Residue replacements in a nanobody directed at a Microbacteriaceae glutaminase

A loop tryptophan, set in a surface rich in arginines, is the most distinctive residue of the site examined here on a glutaminase from Microbacteriaceae. The binder is a nanobody (VHH). All complexes are computer models, and the binding outcomes are predicted from them rather than measured. Residues are numbered sequentially along each chain, without an antibody numbering scheme.

Target sequence, possibly one domain of the enzyme: MDETPSEQVRRLVARSIEALEAQNVHDEALGVMREPRGFSVFKTAPMIVPAGRAWRLGVLLVDRSGGVYETGDVTRAIEPLRAVTNRSAEAEARRDDRRAAARGKFPEGEVVNHRYAPLALDDESLAAGSGPLEVRDGAVVVHWDRSSPGRGVSTLDRYLADRVSVLTLD

Starting nanobody: QVQLQESGGGLVQPGGSLRLSCAASGDIDSILEAGWYRQSPGKQRELVATIRSQSRIVHVYSVKGRFTISRENAKNAWYLQMNSLKPEDTGVYYCHALLDNGKFSWGQGTQVTVSS

A model of the two together, with the target as the first chain:
């Protein structure tokens, strides 16, 4: 009964990967923004370049090697339609991300995660809090409700089990 | 921003059926994933079902075979067909959307009560 928090995370992530692989669950692309380069009219356009693949499990991304990330932004590799009405800064930033992903070498329409952050999973980091993860009473918990007035908290065990189950085919 | 409005809740006897609807408005192009959560008294919200594309329907294991999610993109709406309802399905049902900035948008909730 002396599993450390880091050992707990590794075990639960491995269980999740096994379940996702057994059902051939579709993963999503990871991408990294390549900054514009050049001068004046020769400046390259922003592009999101491929950087691997992961399953998106709510607020977490999990890759096949056991890497865990906090989700960032999600876009699609498809050129946006020319809209004439919606001009908010947020809407324009979203369209810029789609253009950047469309310039990348992704399949058309691919779901692309970017601005995600790797999580430190050693015992010291988990004890101090690692993104949405922290230790409570010896168990790792996930703060999964970033958008709601009340904060949602689940054990990592329950959180991953629920998220894997919603990705299984019926 | 995206606004969500649920409808279709109500009181039903065990074994009965209900169909919940969620209508979305606002910046609907930002919606990547649509779904439903529920909250029973004294419990936290739990995931019921999500749908990422027209060809993919996923459910939480506890409701597999009884609840079906579907999405109608032309109407910016998605639905939860709830069959074989049990008293433990009682709770407030919230539609939700995962947006392309990683944030969730939530509806106000609709009450489902299953009792004899």
């Amino acid at each position: 009964m002396d599993e450390t928090p880091s050992e707990q995370v590794r075990r639960l992530v491995a269980r999740s990967i096994e379940a996702l692989e057994a059902q051939n669950v579709h993963d999503e692309a990871l991408g990294v923004m390549r900054e514009p380069r050049g001068f004046s009219v020769f400046k390259t356009a922003p592009m999101i370049v491929p950087a691997g693949r992961a399953w998106r499990l709510g607020v977490l991304l999990v890759d096949r090697s056991g890497g865990v990330y906090e989700t960032g932004d999600v876009t699609r590799a498809i050129e946006p339609l020319r809209a004439v009405t919606n001009r908010s800064a947020e809407a324009e930033a979203r369209r810029d991300d789609r253009r950047a992903a469309a310039r990348g070498k992704f399949p058309e329409g691919e779901v692309v995660n970017h601005r995600y952050a790797p999580l430190a999973l050693d015992d010291e980091s988990l004890a101090a809090g690692s993104g949405p993860l922290e230790v409570r009473d010896g168990a790792v918990v996930v703060h999964w409700d970033r958008s709601s007035p009340g904060r949602g908290v689940s054990t990592l065990d329950r959180y991953l089990a629920d998220r894997v189950s919603v990705l299984t085919l019926d | 921003q995206v606004q969500l409005q649920e409808s279709g809740g109500g009181l039903v006897q065990p074994g009965g059926s209900l169909r919940l609807s969620c209508a979305a408005s606002g910046d609907i192009d930002s919606i990547l994933e649509a779904g439903w959560y529920r909250q029973s008294p004294g419990k936290q919200r739990e995931l019921v079902a999500t749908i990422r594309s027209q060809s993919r329907i996923v459910h939480v294991y506890s409701v597999k075979g009884r609840f079906t999610i579907s999405r109608e993109n032309a109407k910016n709406a998605w639905y939860l067909q709830m069959n074989s309802l049990k008293p433990e399905d009682t709770g407030v049902y919230y539609c939700h959307a995962l947006l392309d900035n990683g944030k969730f948008s939530w509806g106000q909730g609709t009450q489902v009560t299953v009792s004899s």

Initially, binder framework residues Y37, R45 and W106 surround that tryptophan, target W144. Binder D27, E33 and R52 form salt bridges with target R94, R56 and E28, respectively. Each variant is built from and compared with the incumbent, the best design so far.

The first variant changes R to Q at position 52 in CDR2. The arginine pairs with target E28 and hydrogen-bonds to the backbone of target R56, despite lying near that residue's positive charge. The replacement is expected to reduce affinity greatly, and the starting design stays. No reliable binding arrangement emerges, plausibly because the shorter, neutral glutamine cannot reproduce these interactions.

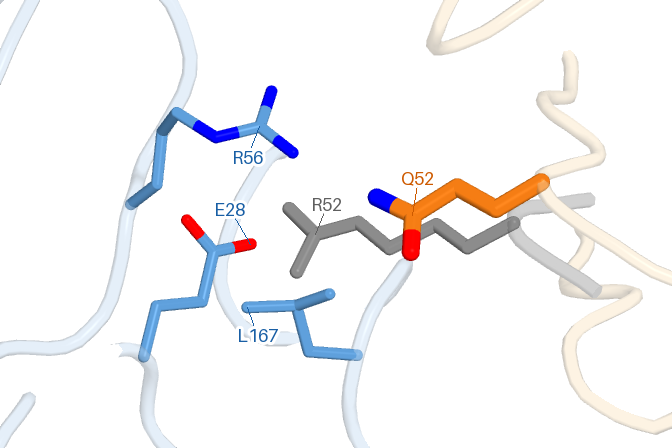
R to Q at position 52 with target E28, R56 and L167, showing the old side chain in gray, the new one in orange and target residues in blue. Only one of the repeated predictions is pictured each time, with dashes for its possible hydrogen bonds; only those that persist from model to model count as bonds in the text.

The change of S to D at position 53 affects a CDR2 serine with no lasting target contact. It is computed to be favorable and is carried forward. The aspartate only grazes target R76, so general attraction to this positive surface is a likelier explanation than a specific bond.

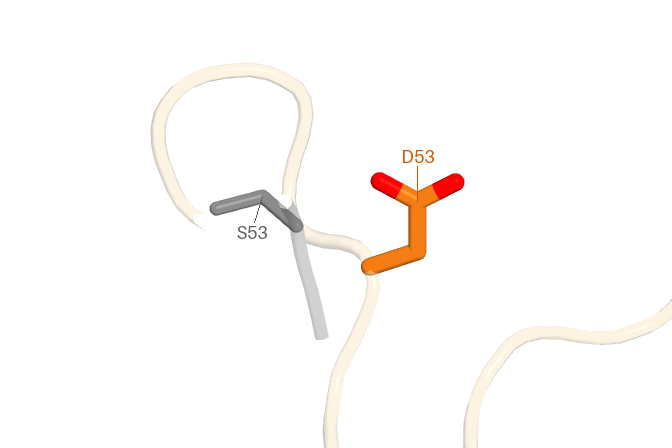
S to D at position 53, with no target residue near enough to be drawn.

Also in CDR2, V to G at position 58 removes a side chain that has no consistent partner on the target. This variant is expected to be a much stronger binder and becomes the incumbent. The glycine merely brushes target V166, but binder D53 now pairs with target R76, binder V60 rests against target D162, and binder K64 hydrogen-bonds to the backbone of target S165. Binder T50 loses contact with target V166. Less bulk or greater backbone freedom may let the neighboring residues settle onto the target.

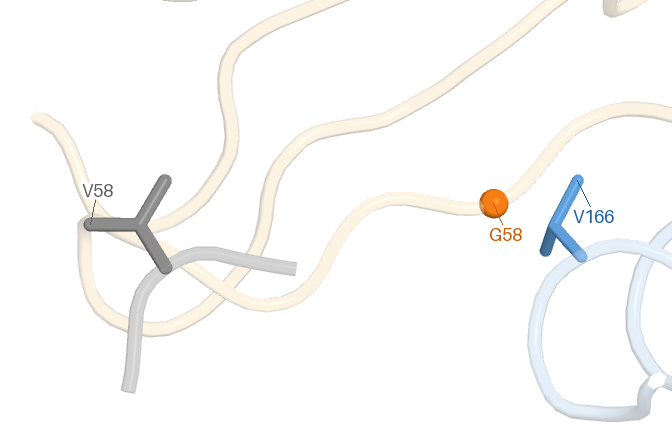
V to G at position 58 near target V166, with the old binder superimposed on the new pose.

A CDR3 variant combines D to T at position 100 with F to Q at position 104. The aspartate has a salt bridge to target R94 and a main-chain hydrogen bond to target V74, while the phenylalanine lies against target W144 and bonds through its backbone to target S147. The pair is expected to enhance affinity, and both replacements are kept. The backbone bonds survive, and the glutamine hydrogen-bonds to the backbone of target W144 and contacts target D145. Binder L32 gains contact with target R56, although the salt bridges from binder positions 100 and 53 disappear. Neither replacement can be credited alone.

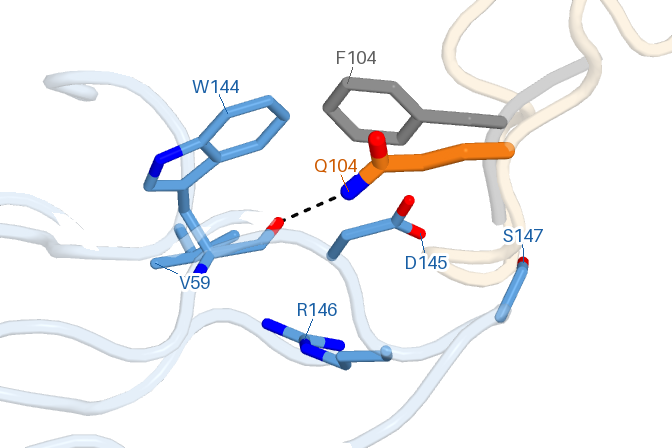
F to Q at position 104 with target V59, W144, D145, R146 and S147.

The next variant carries E to F at position 33, R to L at position 56 and G to Y at position 102. In the incumbent, binder E33 pairs with target R163, binder R56 skims target H26 and E28, and binder G102 lightly touches target G72. The combination is computed to be strongly unfavorable and is discarded. The nanobody cannot be placed with confidence. A lost salt bridge or crowding by the aromatic rings could be responsible.

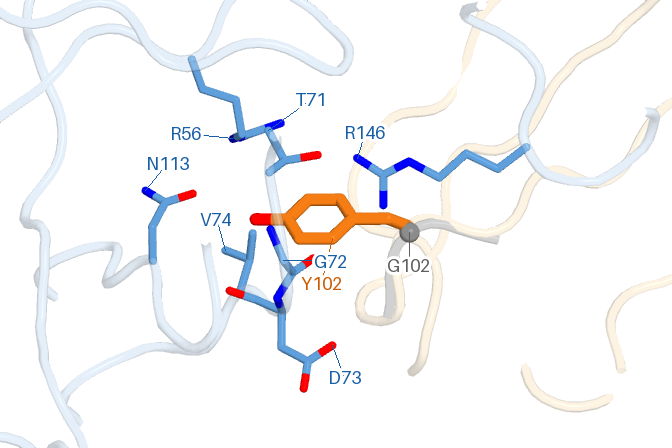
G to Y at position 102, superimposed on the earlier design's pose, with target R56, T71, G72, D73, V74, N113 and R146.

Another variant joins D to Y at position 27 in CDR1 with H to N at position 59 in CDR2. The aspartate pairs with target R94, and the histidine's backbone bonds to target S165. A much weaker binder is expected, so the incumbent stands. The asparagine preserves the backbone bond, but the tyrosine makes only glancing contact with target R94 and R98, and binder S30 separates from R94. New polar contacts elsewhere apparently do not offset the loss of the charge pair and of some packing.

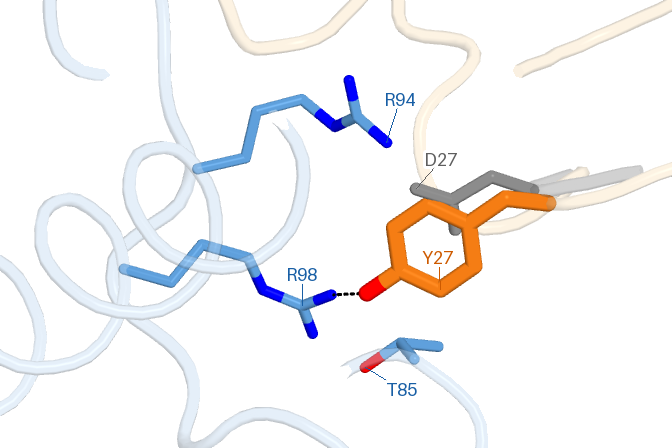
D to Y at position 27 with target T85, R94 and R98, the old binder overlaid on the new pose.

Replacing R to G at position 56 together with G to R at position 58 alters residues in marginal contact, the former with target H26 and E28 and the latter with target V166. The exchange is expected to reduce affinity sharply and is dropped. Neither new residue holds a contact, the nanobody shifts, and binder V60 and K64 lose their links to target D162 and S165. Those links first appeared with glycine at binder position 58, suggesting that bulk there interferes, although position 56 may contribute.

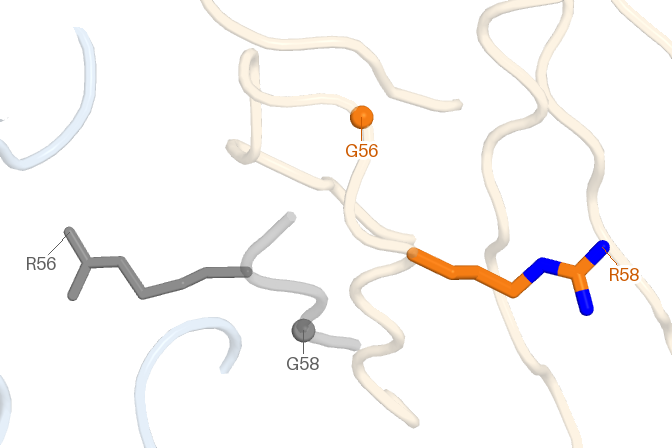
R to G at position 56 and G to R at position 58, with the old binder overlaid on the new pose and no target residue close enough to show.

With S to G at position 55, CDR2 loses a serine that does not steadily engage the target. Predicted affinity is essentially unchanged, and the incumbent remains. The glycine is equally unengaged. Binder H59 and K64 gain hydrogen bonds to target D170 and L169, perhaps balancing the loss of binder R52's interactions with target E28 and R56.

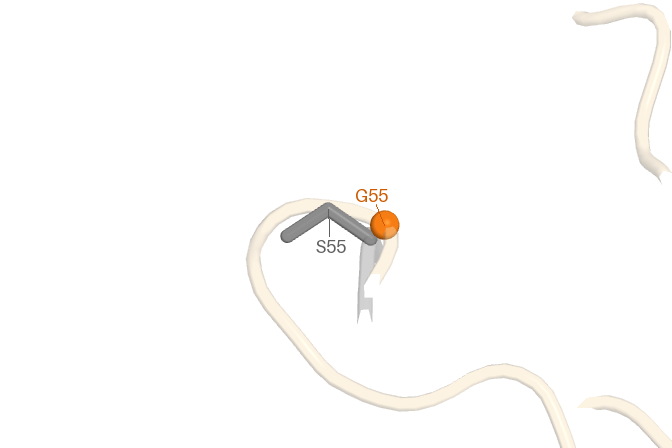
S to G at position 55, with no target residue within drawing range.

Next, D to N at position 27 accompanies T to L at position 100. The aspartate pairs with target R94, and the threonine shares a main-chain hydrogen bond with target V74. The result is computed to be highly unfavorable and is not retained. The leucine keeps that bond and leans on target V74, while binder L32 loses contact with target V74 and R56. The asparagine scarcely reaches target R94. Either the missing charge or the displacement of binder L32 could explain the decline.

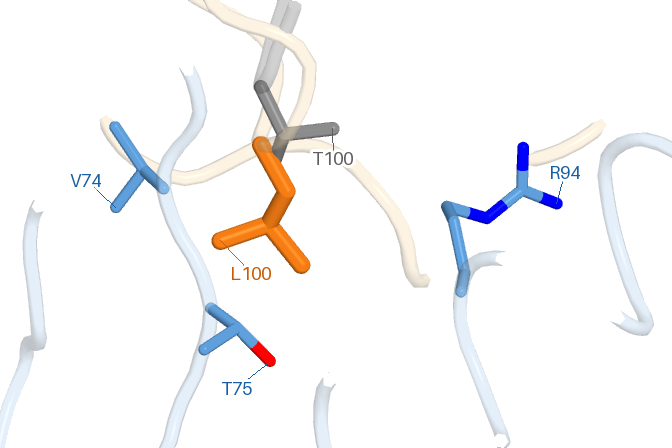
T to L at position 100 with target V74, T75 and R94.

A further variant has L to K at position 32 and G to N at position 102. The leucine sits against target R56 and V74, and the glycine just reaches target G72. The pair is computed to be roughly neutral and is not adopted. The lysine retains contact with target V74, and both new residues hydrogen-bond to target T71. Packing by binder S30 and V60 is lost, which may cancel the benefit of the added bonds.

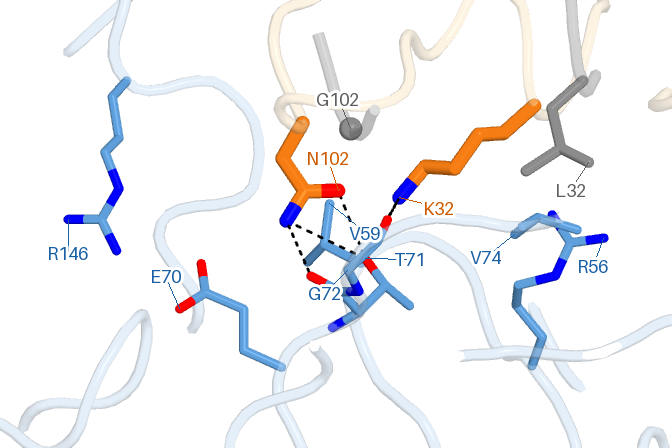
L to K at position 32 and G to N at position 102 with target R56, V59, E70, T71, G72, V74 and R146.

Combining D to N at position 27 with R to V at position 52 alters the salt-bridge partners of target R94 and E28. The arginine also contacts target R56 and L167. This variant is expected to be a far weaker binder, leaving the incumbent in place. The asparagine hydrogen-bonds to target E90 instead, and the valine finds no stable partner. Losing both charge pairs is the likely cause, consistent with earlier variants at these positions.

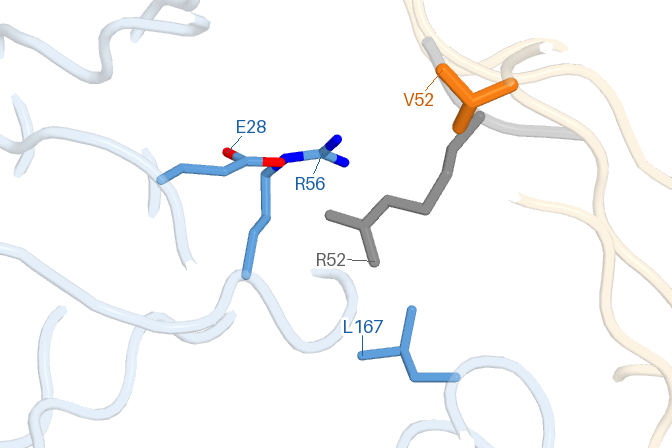
R to V at position 52 with target E28, R56 and L167.

The following variant brings together L to E at position 32, G to S at position 102 and Q to F at position 104. Beforehand, the leucine contacts target R56 and V74, the glycine grazes target G72, and the glutamine engages target W144, D145 and S147. The set is expected to enhance affinity and yields a new incumbent. The glutamate preserves the leucine's packing and adds salt bridges to target R56 and R76. The serine hydrogen-bonds to target T71 and G72, the restored phenylalanine lies against target W144 and D145, and binder D53 again pairs with target R76. Better charge matching and polar fit may both help, but their shares are unresolved.

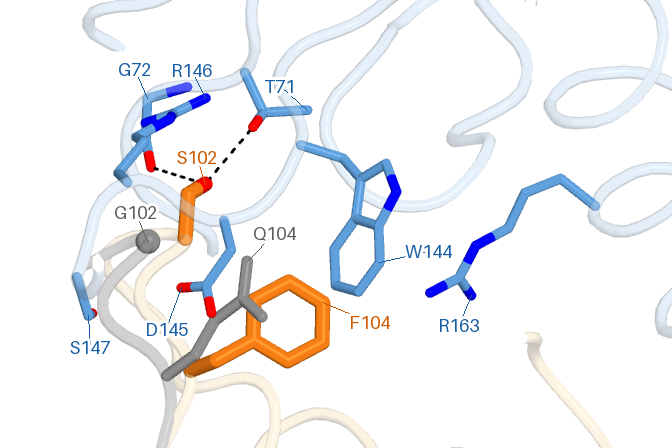
Q to F at position 104 and G to S at position 102 with target T71, G72, W144, D145, R146, S147 and R163.

Changing E to G at position 32 then removes the side chain that touches target V74 and pairs with target R56 and R76. Little change in affinity is expected, and the glutamate stays. The glycine has no persistent contact, but binder R52 and T100 now nestle against target R56 and V74, respectively, and may compensate.

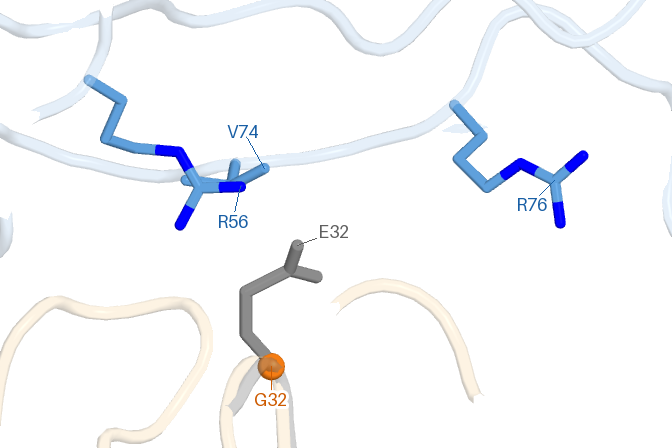
E to G at position 32 with target R56, V74 and R76.

The replacement of E to Q at position 32 neutralizes the same partner of target R56 and R76 while preserving its size. The computed effect is negligible, so the incumbent holds. The glutamine hydrogen-bonds to target R56. Together with the glycine result, this suggests that salt bridges from position 32 add little net benefit.

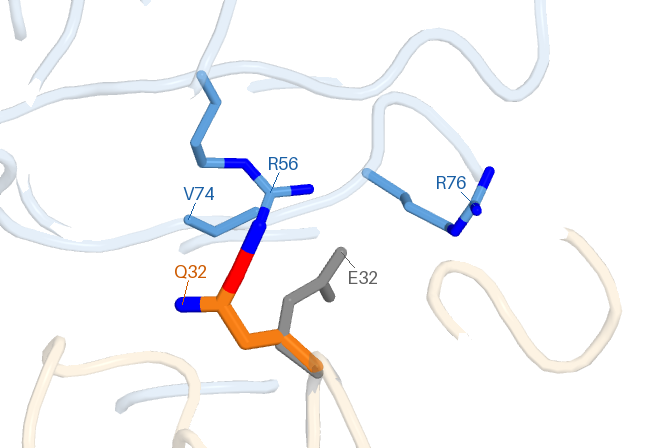
E to Q at position 32 with target R56, V74 and R76.

In the variant with I to L at position 57 and K to N at position 103, the original residues only brush target V166 and S147, respectively. It is expected to bind about as well as the incumbent and is not kept. The leucine still skims target V166, the asparagine skims target R146, and binder D53 loses its salt bridge. Both replaced positions appear peripheral.

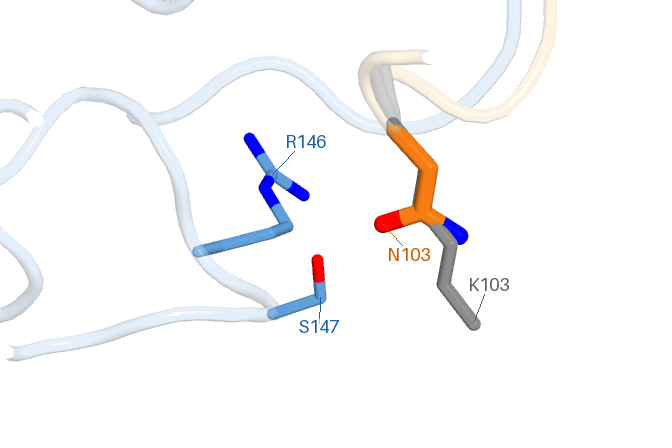
K to N at position 103 with target R146 and S147.

Another combination comprises S to Q at position 30, E to M at position 33 and G to E at position 58. The serine rests against target R94, the glutamate pairs with target R163, and the glycine lightly contacts target V166. These replacements are computed to be very unfavorable and are rejected. No dependable model of the complex results. Loss of the acid at position 33 and added bulk at position 58 echo earlier unfavorable variants, but neither is isolated here.

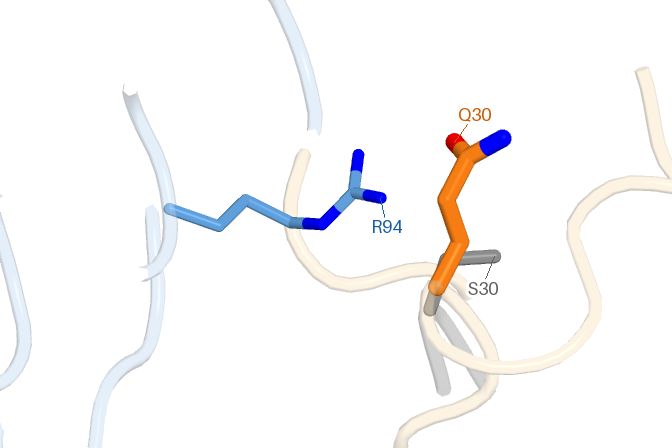
S to Q at position 30 with target R94.

The best design overall carries L to E at position 32, S to D at position 53, V to G at position 58, D to T at position 100 and G to S at position 102. It is expected to be a much stronger binder than the starting nanobody, and its interface is modeled with confidence.

Final nanobody: QVQLQESGGGLVQPGGSLRLSCAASGDIDSIEEAGWYRQSPGKQRELVATIRDQSRIGHVYSVKGRFTISRENAKNAWYLQMNSLKPEDTGVYYCHALLTNSKFSWGQGTQVTVSS

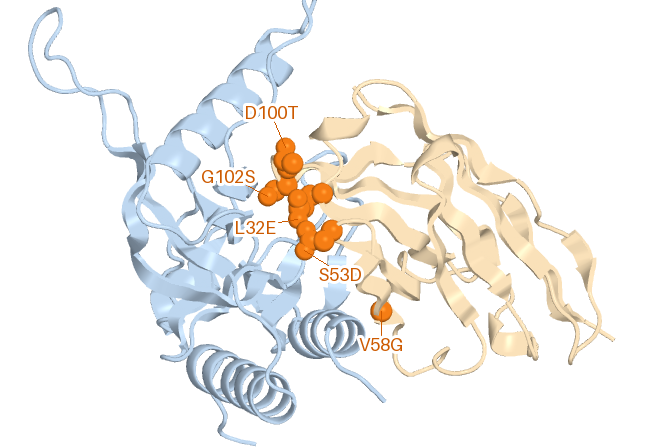
The whole final complex, with the target in pale blue, the binder in pale orange and side chains that differ from the start as orange spheres.

For this target, the predictions favor acids at binder positions 27 and 33, facing target R94 and R163, although the evidence for both comes from combined replacements. They also favor aspartate at position 53 near target R76, arginine at position 52 toward target E28, and glycine at position 58, which appears to let the following segment approach target D162 through D170. In the modeled interface, aromatic binder residues Y37, F104 and W106 gather around target W144, binder L47 covers the helix bearing target R163 and V166, the backbone of binder T100 bonds to target V74, and the small, polar binder S102 meets target T71. Binder positions 32, 55, 57 and 103 tolerate the replacements tried. The predictions argue against removing the charges at positions 27, 33 and 52, against adding bulk at position 58, and against assuming that every extra hydrogen bond or salt bridge improves a design.